# Editing a nanobody against a PqqD family protein

The target is a PqqD family protein from Eubacterium: MKIKEGFVLRNMGGQAVVVSIGSASKVFNGMVKLNETGEYLWGKISDGASRNDLINSLLEKYDVDIELATKDVDNFITSLKTPGIIE

The starting nanobody, numbered sequentially along its chain: EVQLVESGGGVVQPGGSLRLSCAASGFTVSDYLMYWYRQAAGIERELIASIFDDGVTDYVDSVKGRFTISRDNSENTMYLQMNSLRAEDTGLYYCTAIRFTGSGPVILSNGYWGQGTLVTVSS

This is the structural model for those sequences.
């Protein structure tokens, strides 16, 4: 999976915010706020991570079990895939 | 009814100044993240300046030191003061307002958009 062209991460007022530029604003014309975990997963997707890579990344960074990591990853992916931000 | 109306665009020579206004109705400007985009002909729309609900501002490098975003809560209006204008600043300028509600790793919010005001920098 990958981030659709034109969605870029910016630090705005100390917050991680994804903005749409160019034709991406026709896909989604708002903004996305990411917390620290969300920013971590976003960076992994930008580097070409798969669903399984994201799950393993959470297991490595946090003290969580695989069931929770899987749920959090799937919720994160669905939140971005539904509006067309990732494909 | 929520509305954003841009004004203040026009024709100005290189090195000149303009002040753009974004008048808001239907919401209070101090409760929102507000920002300016610009779009030149044949170029992707770019975010250039933002002002957060707590008053923190941010700018892209190409306008830092030349443009100042501000708001006047008594007039419910956001401004963009543009100084030292260059030919590459020519374009259609849009204001936008967005508010994040909720919590979690990812929060999406759709924005309100104005219609745009044209700035032309030419001699």
């Amino acid at each position: 999976m990958k981030i659709k062209e034109g969605f870029v991460l910016r630090n705005m007022g100390g917050q991680a915010v994804v903005v749409s530029i160019g034709s991406a604003s026709k896909v989604f014309n708002g903004m996305v706020k990411l917390n620290e975990t969300g920013e971590y997963l976003w960076g992994k997707i930008s580097d070409g991570a798969s669903r399984n890579d994201l799950i393993n990344s959470l297991l490595e960074k946090y003290d969580v079990d695989i069931e929770l990591a899987t749920k959090d990853v799937d919720n994160f992916i669905t939140s971005l895939k539904t509006p067309g931000i990732i494909e | 009814e929520v509305q954003l109306v841009e004004s203040g665009g026009g024709v100005v020579q290189p090195g000149g100044s303009l002040r753009l206004s974004c008048a808001a109705s239907g919401f209070t400007v101090s409760d929102y993240l507000m920002y300016w985009y610009r779009q030149a002909a044949g170029i992707e729309r770019e975010l250039i300046a933002s002002i957060f609900d707590d008053g923190v501002t941010d700018y892209v490098d190409s306008v830092k030191g030349r443009f100042t975003i501000s708001r006047d809560n008594s007039e419910n209006t956001m401004y963009l003061q543009m100084n030292s204008l260059r030919a590459e600043d020519t374009g259609l300028y849009y204001c936008t307002a967005i508010r994040f509600t909720g919590s979690g790793p990812v929060i999406l919010s759709n924005g309100y958009w104005g219609q745009g005001t044209l700035v032309t920098v030419s001699s």

Every structure and change in binding described here is a computed prediction rather than a measurement.

## V56G, I98G and V106I

In the binder's CDR2, V56 grazes target G13. In CDR3, I98 rests on target G30 and M31, and V106 nestles among target L34, F76, S79 and L80. Do these edits favour binding or disfavour it?

Result: They strongly disfavour predicted binding, leaving no reliable bound structure. Glycine probably removes useful packing at 98, and isoleucine may crowd 106. The starting nanobody remains the parent sequence.

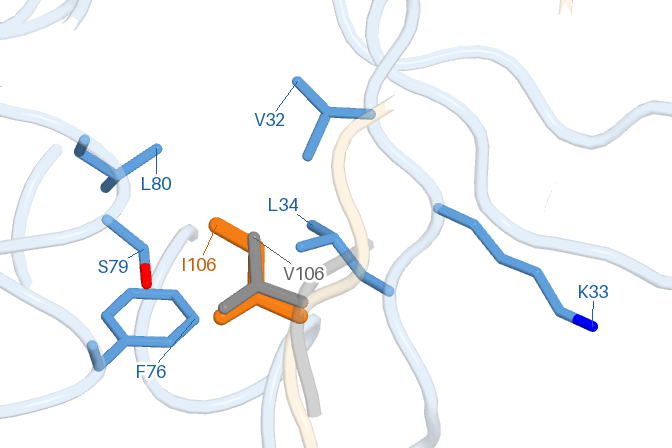
V106I (old side chain gray, new orange) among target L34, F76, S79 and L80 (blue). Dashes in these pictures mark polar contacts in a single prediction; some don't hold up in repeat predictions, and the text doesn't count them.

## F52S, F100T and V106T

Binder F52 in CDR2 meets target M12, G13 and Q15. In CDR3, F100 covers target M31, V32 and K33, while V106 faces target L34 and F76. What do small polar replacements do to the interaction?

Result: They loosen it greatly in the prediction, and no dependable complex emerges. Hydroxyl-bearing side chains probably cover these greasy surfaces poorly.

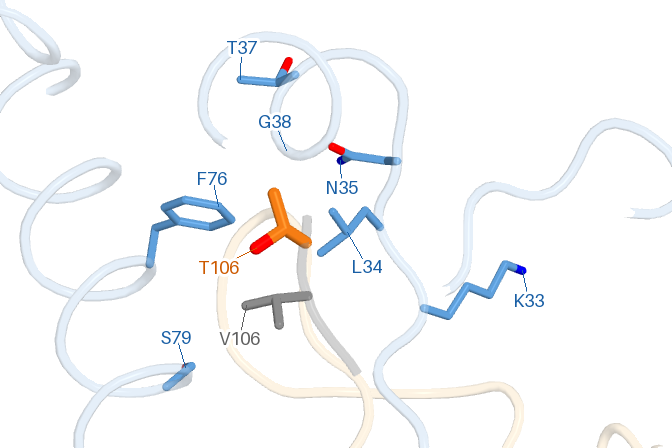
V106T beside target L34, F76 and S79.

## F52R and S109I

Binder F52 lies against target M12, and S109 in CDR3 shares a backbone hydrogen bond with target M31. Do arginine and isoleucine help or hurt?

Result: They hurt predicted binding badly, and the binder's placement becomes uncertain. A charge beside methionine, or a branched side chain crowding the paired backbones, could be responsible.

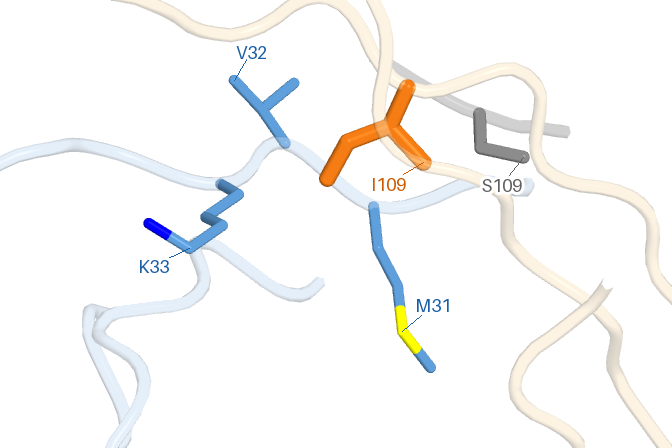
S109I beside target M31, V32 and K33.

## I98N and P105V

In CDR3, I98 touches target G30 and M31, and P105 bonds backbone to backbone with target N35. Is this candidate a stronger binder than the parent sequence?

Result: No, it is predicted to be weaker, with no trustworthy pose. Asparagine may suit the methionine poorly, and losing proline may relax a useful bend.

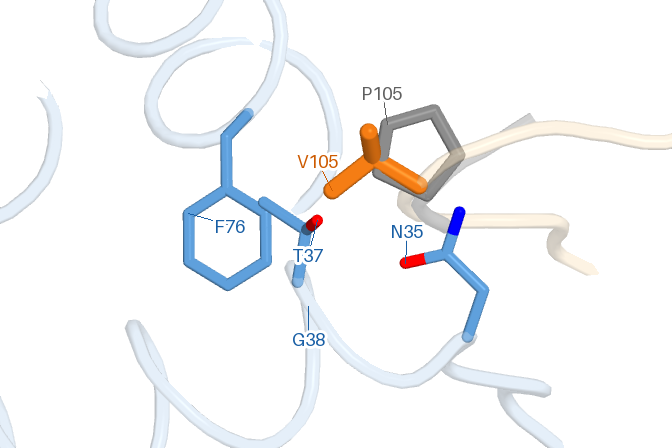
P105V near target N35, T37, G38 and F76.

## I98L, P105V and L108Q

Binder I98 and P105 meet target M31 and N35 respectively. Further along CDR3, L108 sits against target F28, V32, S79 and P83. Do these edits raise, lower or preserve binding?

Result: They lower predicted binding sharply, leaving the complex unresolved. This candidate falls further than the previous one, which shares P105V, so polar glutamine at a hydrophobic site is a suspect, although position 98 also differs.

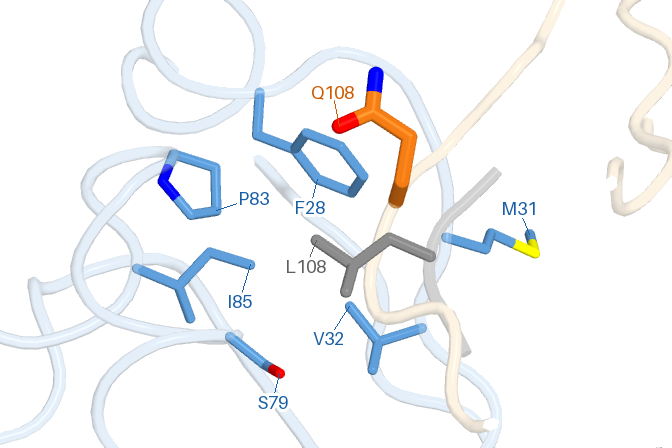
L108Q, laid onto the earlier design's pose, near target F28, V32, S79 and P83.

## L33W and I107L

L33 in the binder's CDR1 only brushes target M12 and M31, while I107 in CDR3 pairs its backbone with target K33. Do these edits favour binding or disfavour it?

Result: They favour predicted binding, and both enter the parent sequence. W33 reaches target Q15, V17 and K33, and L107 keeps the backbone bond while also leaning on that lysine. Elsewhere, binder D58 gains a hydrogen bond to the target G13 backbone and P105 meets target F76, though I98 leaves target G30. The broad indole plausibly fills space that leucine could not, but either edit may contribute.

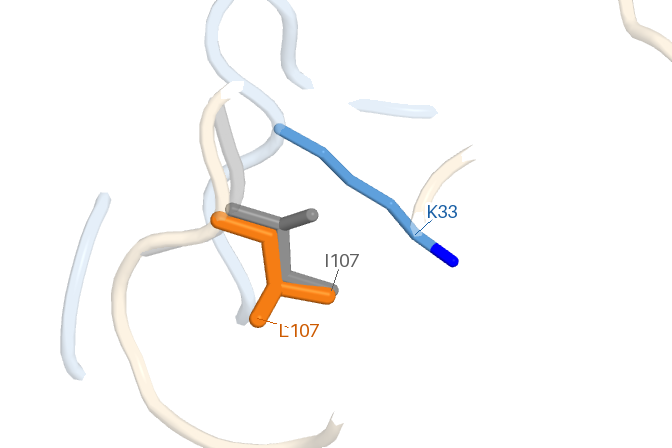
I107L beside target K33.

## F52Q and V106F

Binder F52 now touches target M12 and G13, and V106 still meets target L34, F76, S79 and L80. What do these edits do to the interaction?

Result: They loosen the modelled interaction. Q52 hydrogen-bonds to the backbone of target M12 and G13. F106 touches target V32, F76 and S79 but loses L34 and L80, while binder F100 and P105 slip off target V32 and F76 respectively. The new ring may be too large to seat properly.

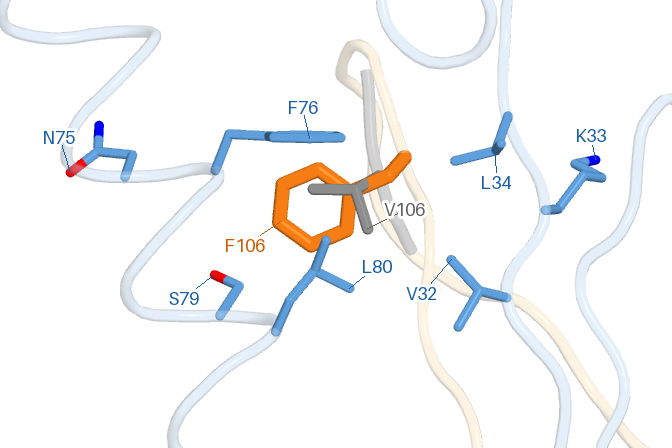
V106F among target V32, L34, F76, S79 and L80.

## L108D and S109D

Binder L108 occupies the patch around target F28 and V32, next to the backbone bond between S109 and target M31. Do aspartates help or hurt?

Result: They hurt severely in the prediction, which finds no convincing pose. Stripping water from carboxylates against a nonpolar surface is probably too costly.

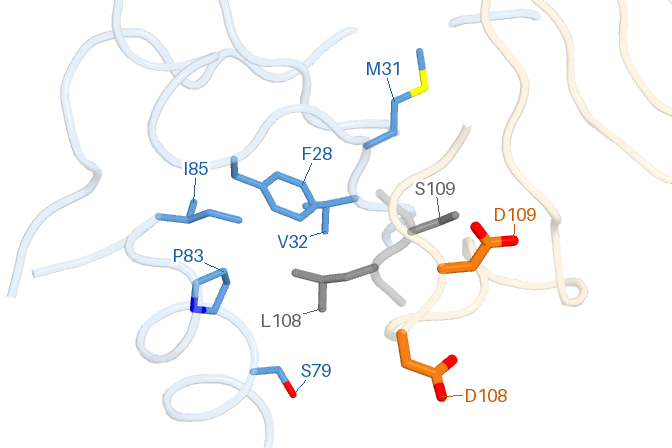
L108D and S109D, laid onto the earlier design's pose, near target F28, M31 and V32.

## D58Y and I98V

D58 in the binder's CDR2 touches target M12 and hydrogen-bonds to the G13 backbone, while I98 contacts target M31. Is this candidate a stronger binder than the parent sequence?

Result: No, it is predicted to be about equivalent and is not kept. Y58 retains target M12 but gives up the hydrogen bond. V98 still meets target M31, now joined by binder Y37. Gains and losses may cancel.

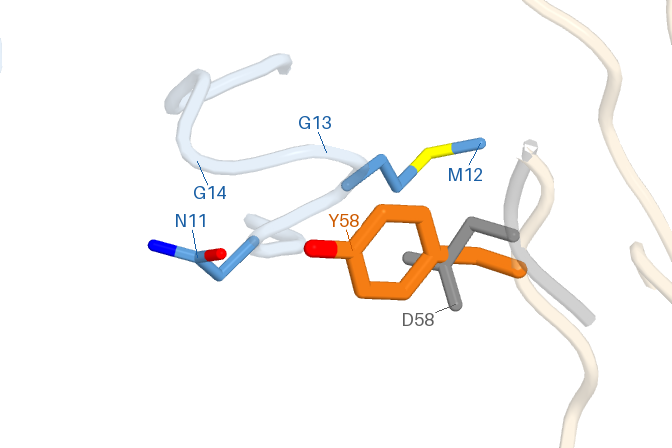
D58Y beside target N11, M12, G13 and G14.

## V106T and L108F

Binder V106 faces target L34, F76 and L80, and L108 faces target F28 and V32. Do these edits raise, lower or preserve binding?

Result: They lower predicted binding greatly, with no settled placement. Threonine keeps valine's shape but brings a hydroxyl into greasy surroundings, and phenylalanine may overfill the neighbouring site.

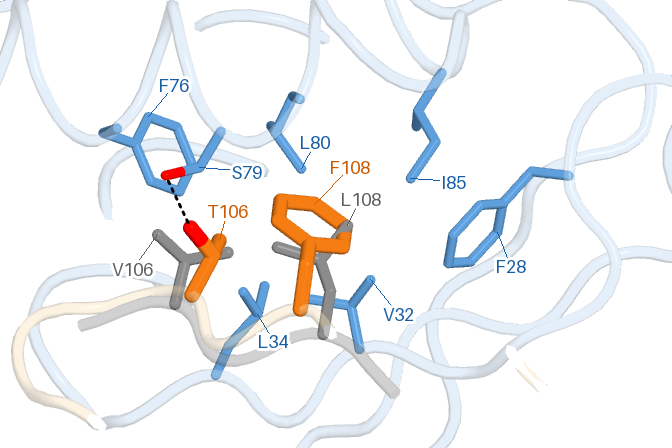
V106T and L108F among target F28, V32, L34, F76 and L80.

## V106N, L108Q and S109W

Binder V106 and L108 cover the nonpolar surface around target V32, L34 and F76, and S109 pairs with target M31. Do these edits favour binding or disfavour it?

Result: They heavily disfavour computed binding, and no credible complex forms. Buried amides probably lack hydrogen-bond partners here, and tryptophan may add crowding.

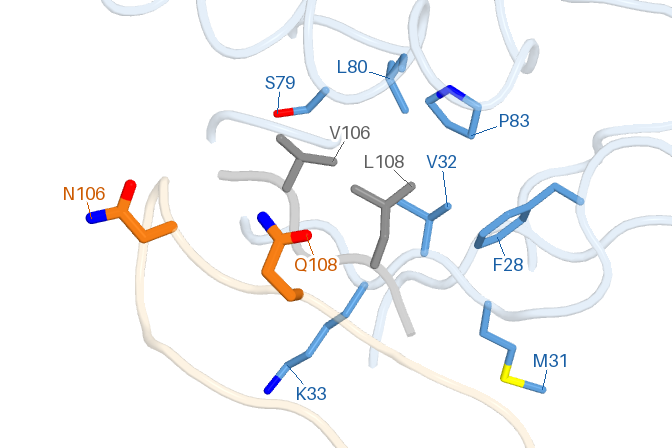
V106N and L108Q, laid onto the earlier design's pose, near target F28, V32, S79 and L80.

## Y35I, V56G and D58Y

Y35 in the binder's CDR1 contacts target M12 and M31. V56 skims target G13, and D58 touches target M12 and bonds to G13. What do these edits do to the interaction?

Result: They tighten the modelled interaction, and all join the parent sequence. I35 keeps target M31, Y58 rests on target M12, and G56 makes no lasting contact. Binder W33 gains target M31, while F52 loses target G13. A smaller residue at 35 may let the tryptophan settle, though no edit is isolated.

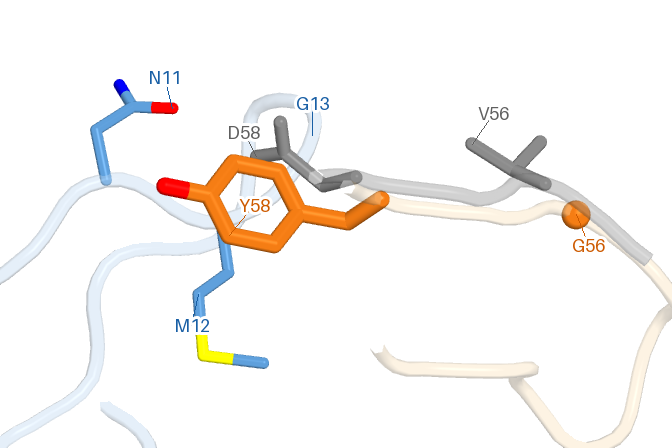
D58Y and V56G near target N11, M12 and G13.

## W33L and P105V

Binder W33 spans target Q15, V17, M31 and K33, while P105 bonds to target N35 and touches F76. Do these edits help or hurt?

Result: They hurt predicted binding greatly, leaving the pose in doubt. Leucine probably gives up the indole's reach. Each candidate carrying P105V has also fared worse, suggesting that proline matters, although it never changes alone.

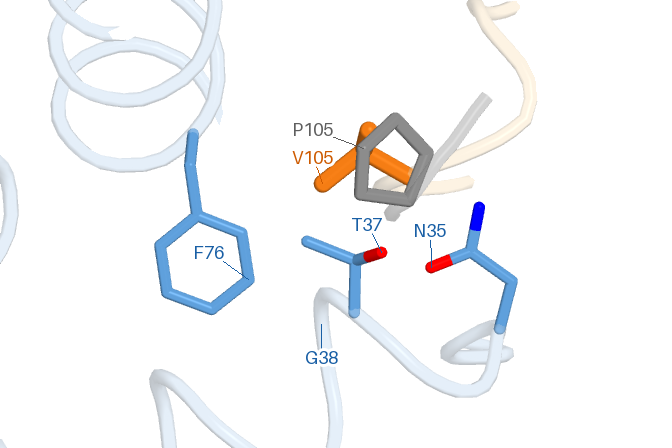
P105V beside target N35, T37, G38 and F76.

## S50R and F100I

S50 in the binder's CDR2 lightly touches target M12, and F100 lies along target M31, V32 and K33. Is this candidate a stronger binder than the parent sequence?

Result: No, it is predicted to be far weaker and cannot be placed reliably. Arginine may not fit where serine does, and isoleucine may cover the strand less well than a flat ring.

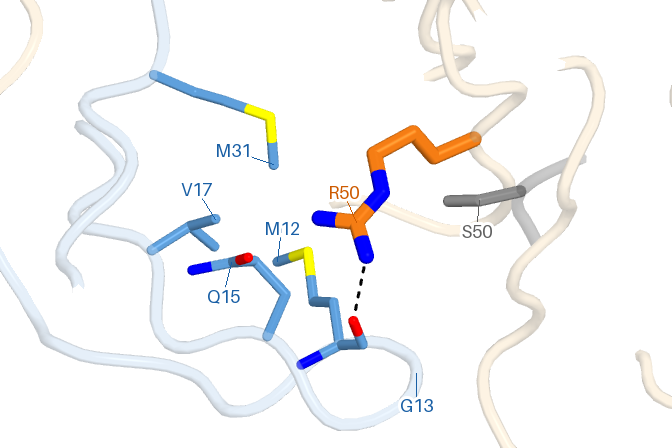
S50R near target M12, Q15, V17 and M31.

## W33S and I35W

Binder W33 covers target Q15, V17, M31 and K33, and I35 also touches that methionine. Does moving the tryptophan along CDR1 raise, lower or preserve binding?

Result: It lowers predicted binding steeply. W35 reaches target M12 and M31, but S33 holds no stable contact. Binder L108 gains target P83, and framework E44 loses target I21. Bulk at 35 apparently cannot replace the reach of tryptophan at 33.

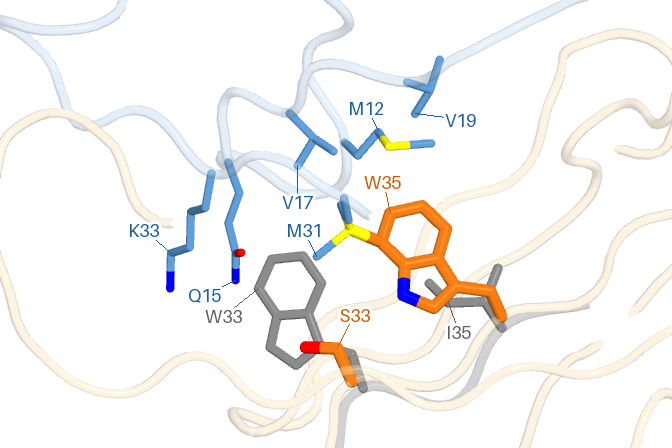
W33S and I35W near target M12, Q15, V17, M31 and K33.

## F52L and I98V

In this parent sequence, F52 rests on target M12, and I98 on target G30 and M31. Do these edits favour binding or disfavour it?

Result: They favour predicted binding, and both are carried forward. L52 only grazes target M12 and Q15, and V98 keeps target M31. These contacts do not explain the gain.

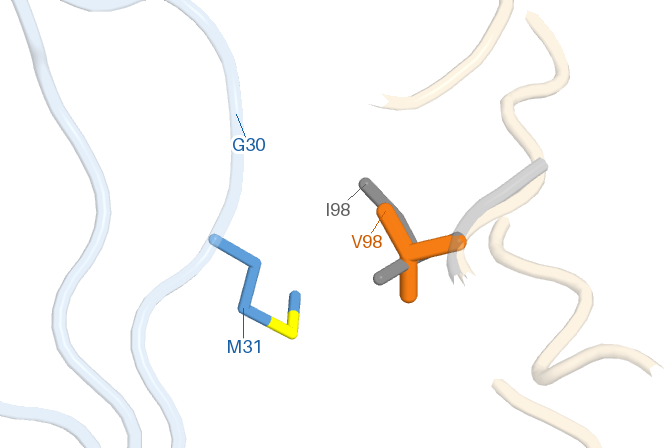
I98V beside target G30 and M31.

## G104N and S109H

In the binder's CDR3, G104 and S109 hydrogen-bond through their backbones to target N35 and M31 respectively. What do larger residues do to the interaction?

Result: They loosen it greatly in the prediction. H109 keeps its bond, but N104 merely brushes target N35. Binder V106 loses target L80, and framework W113 loses its bond to the target N29 backbone. The loop may need glycine's flexibility, or histidine may displace it.

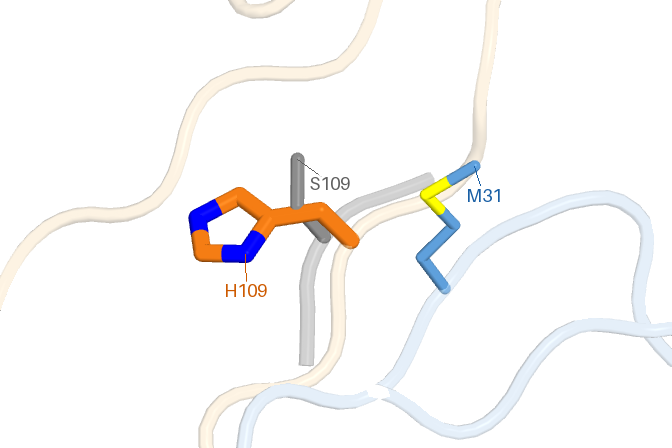
S109H beside target M31.

## The final design and what this target wants

The best design carries L33W, Y35I, F52L, V56G, D58Y, I98V and I107L, and is predicted to bind far better than the start, with a confidently modelled interface.

Its sequence: EVQLVESGGGVVQPGGSLRLSCAASGFTVSDYWMIWYRQAAGIERELIASILDDGGTYYVDSVKGRFTISRDNSENTMYLQMNSLRAEDTGLYYCTAVRFTGSGPVLLSNGYWGQGTLVTVSS

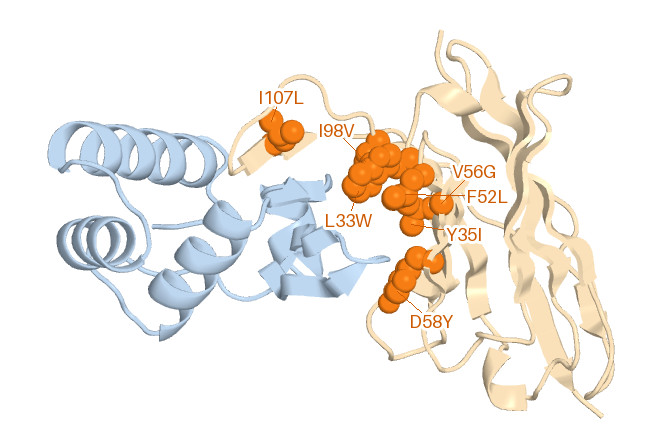
The final complex, with the target pale blue, the binder pale orange and side chains that differ from the start as orange spheres.

The predictions favour a CDR3 that runs along the target's strand, with the backbones of binder P105, L107 and S109 bonded to target N35, K33 and M31 respectively. Binder V106 and L108 supply aliphatic side chains to the hydrophobic surface between strand and helix, and F100 lays a ring over the strand. Glycine at 104, proline at 105 and a small serine at 109 appear worth keeping.

Around target M12 and M31, the predictions favour tryptophan at binder position 33, with moderate aliphatic residues at 35, 52 and 98 and a small one at 50. In the final model, binder Y58 also covers target M12 and bonds to the N11 backbone, while framework R45 and W113 hydrogen-bond to target N29.

They disfavour polar, charged or aromatic replacements at binder 106 and 108, arginine at 50 or 52, glycine or asparagine at 98, and shrinking W33 or F100. Because every candidate combines edits, these preferences for single positions remain inferences.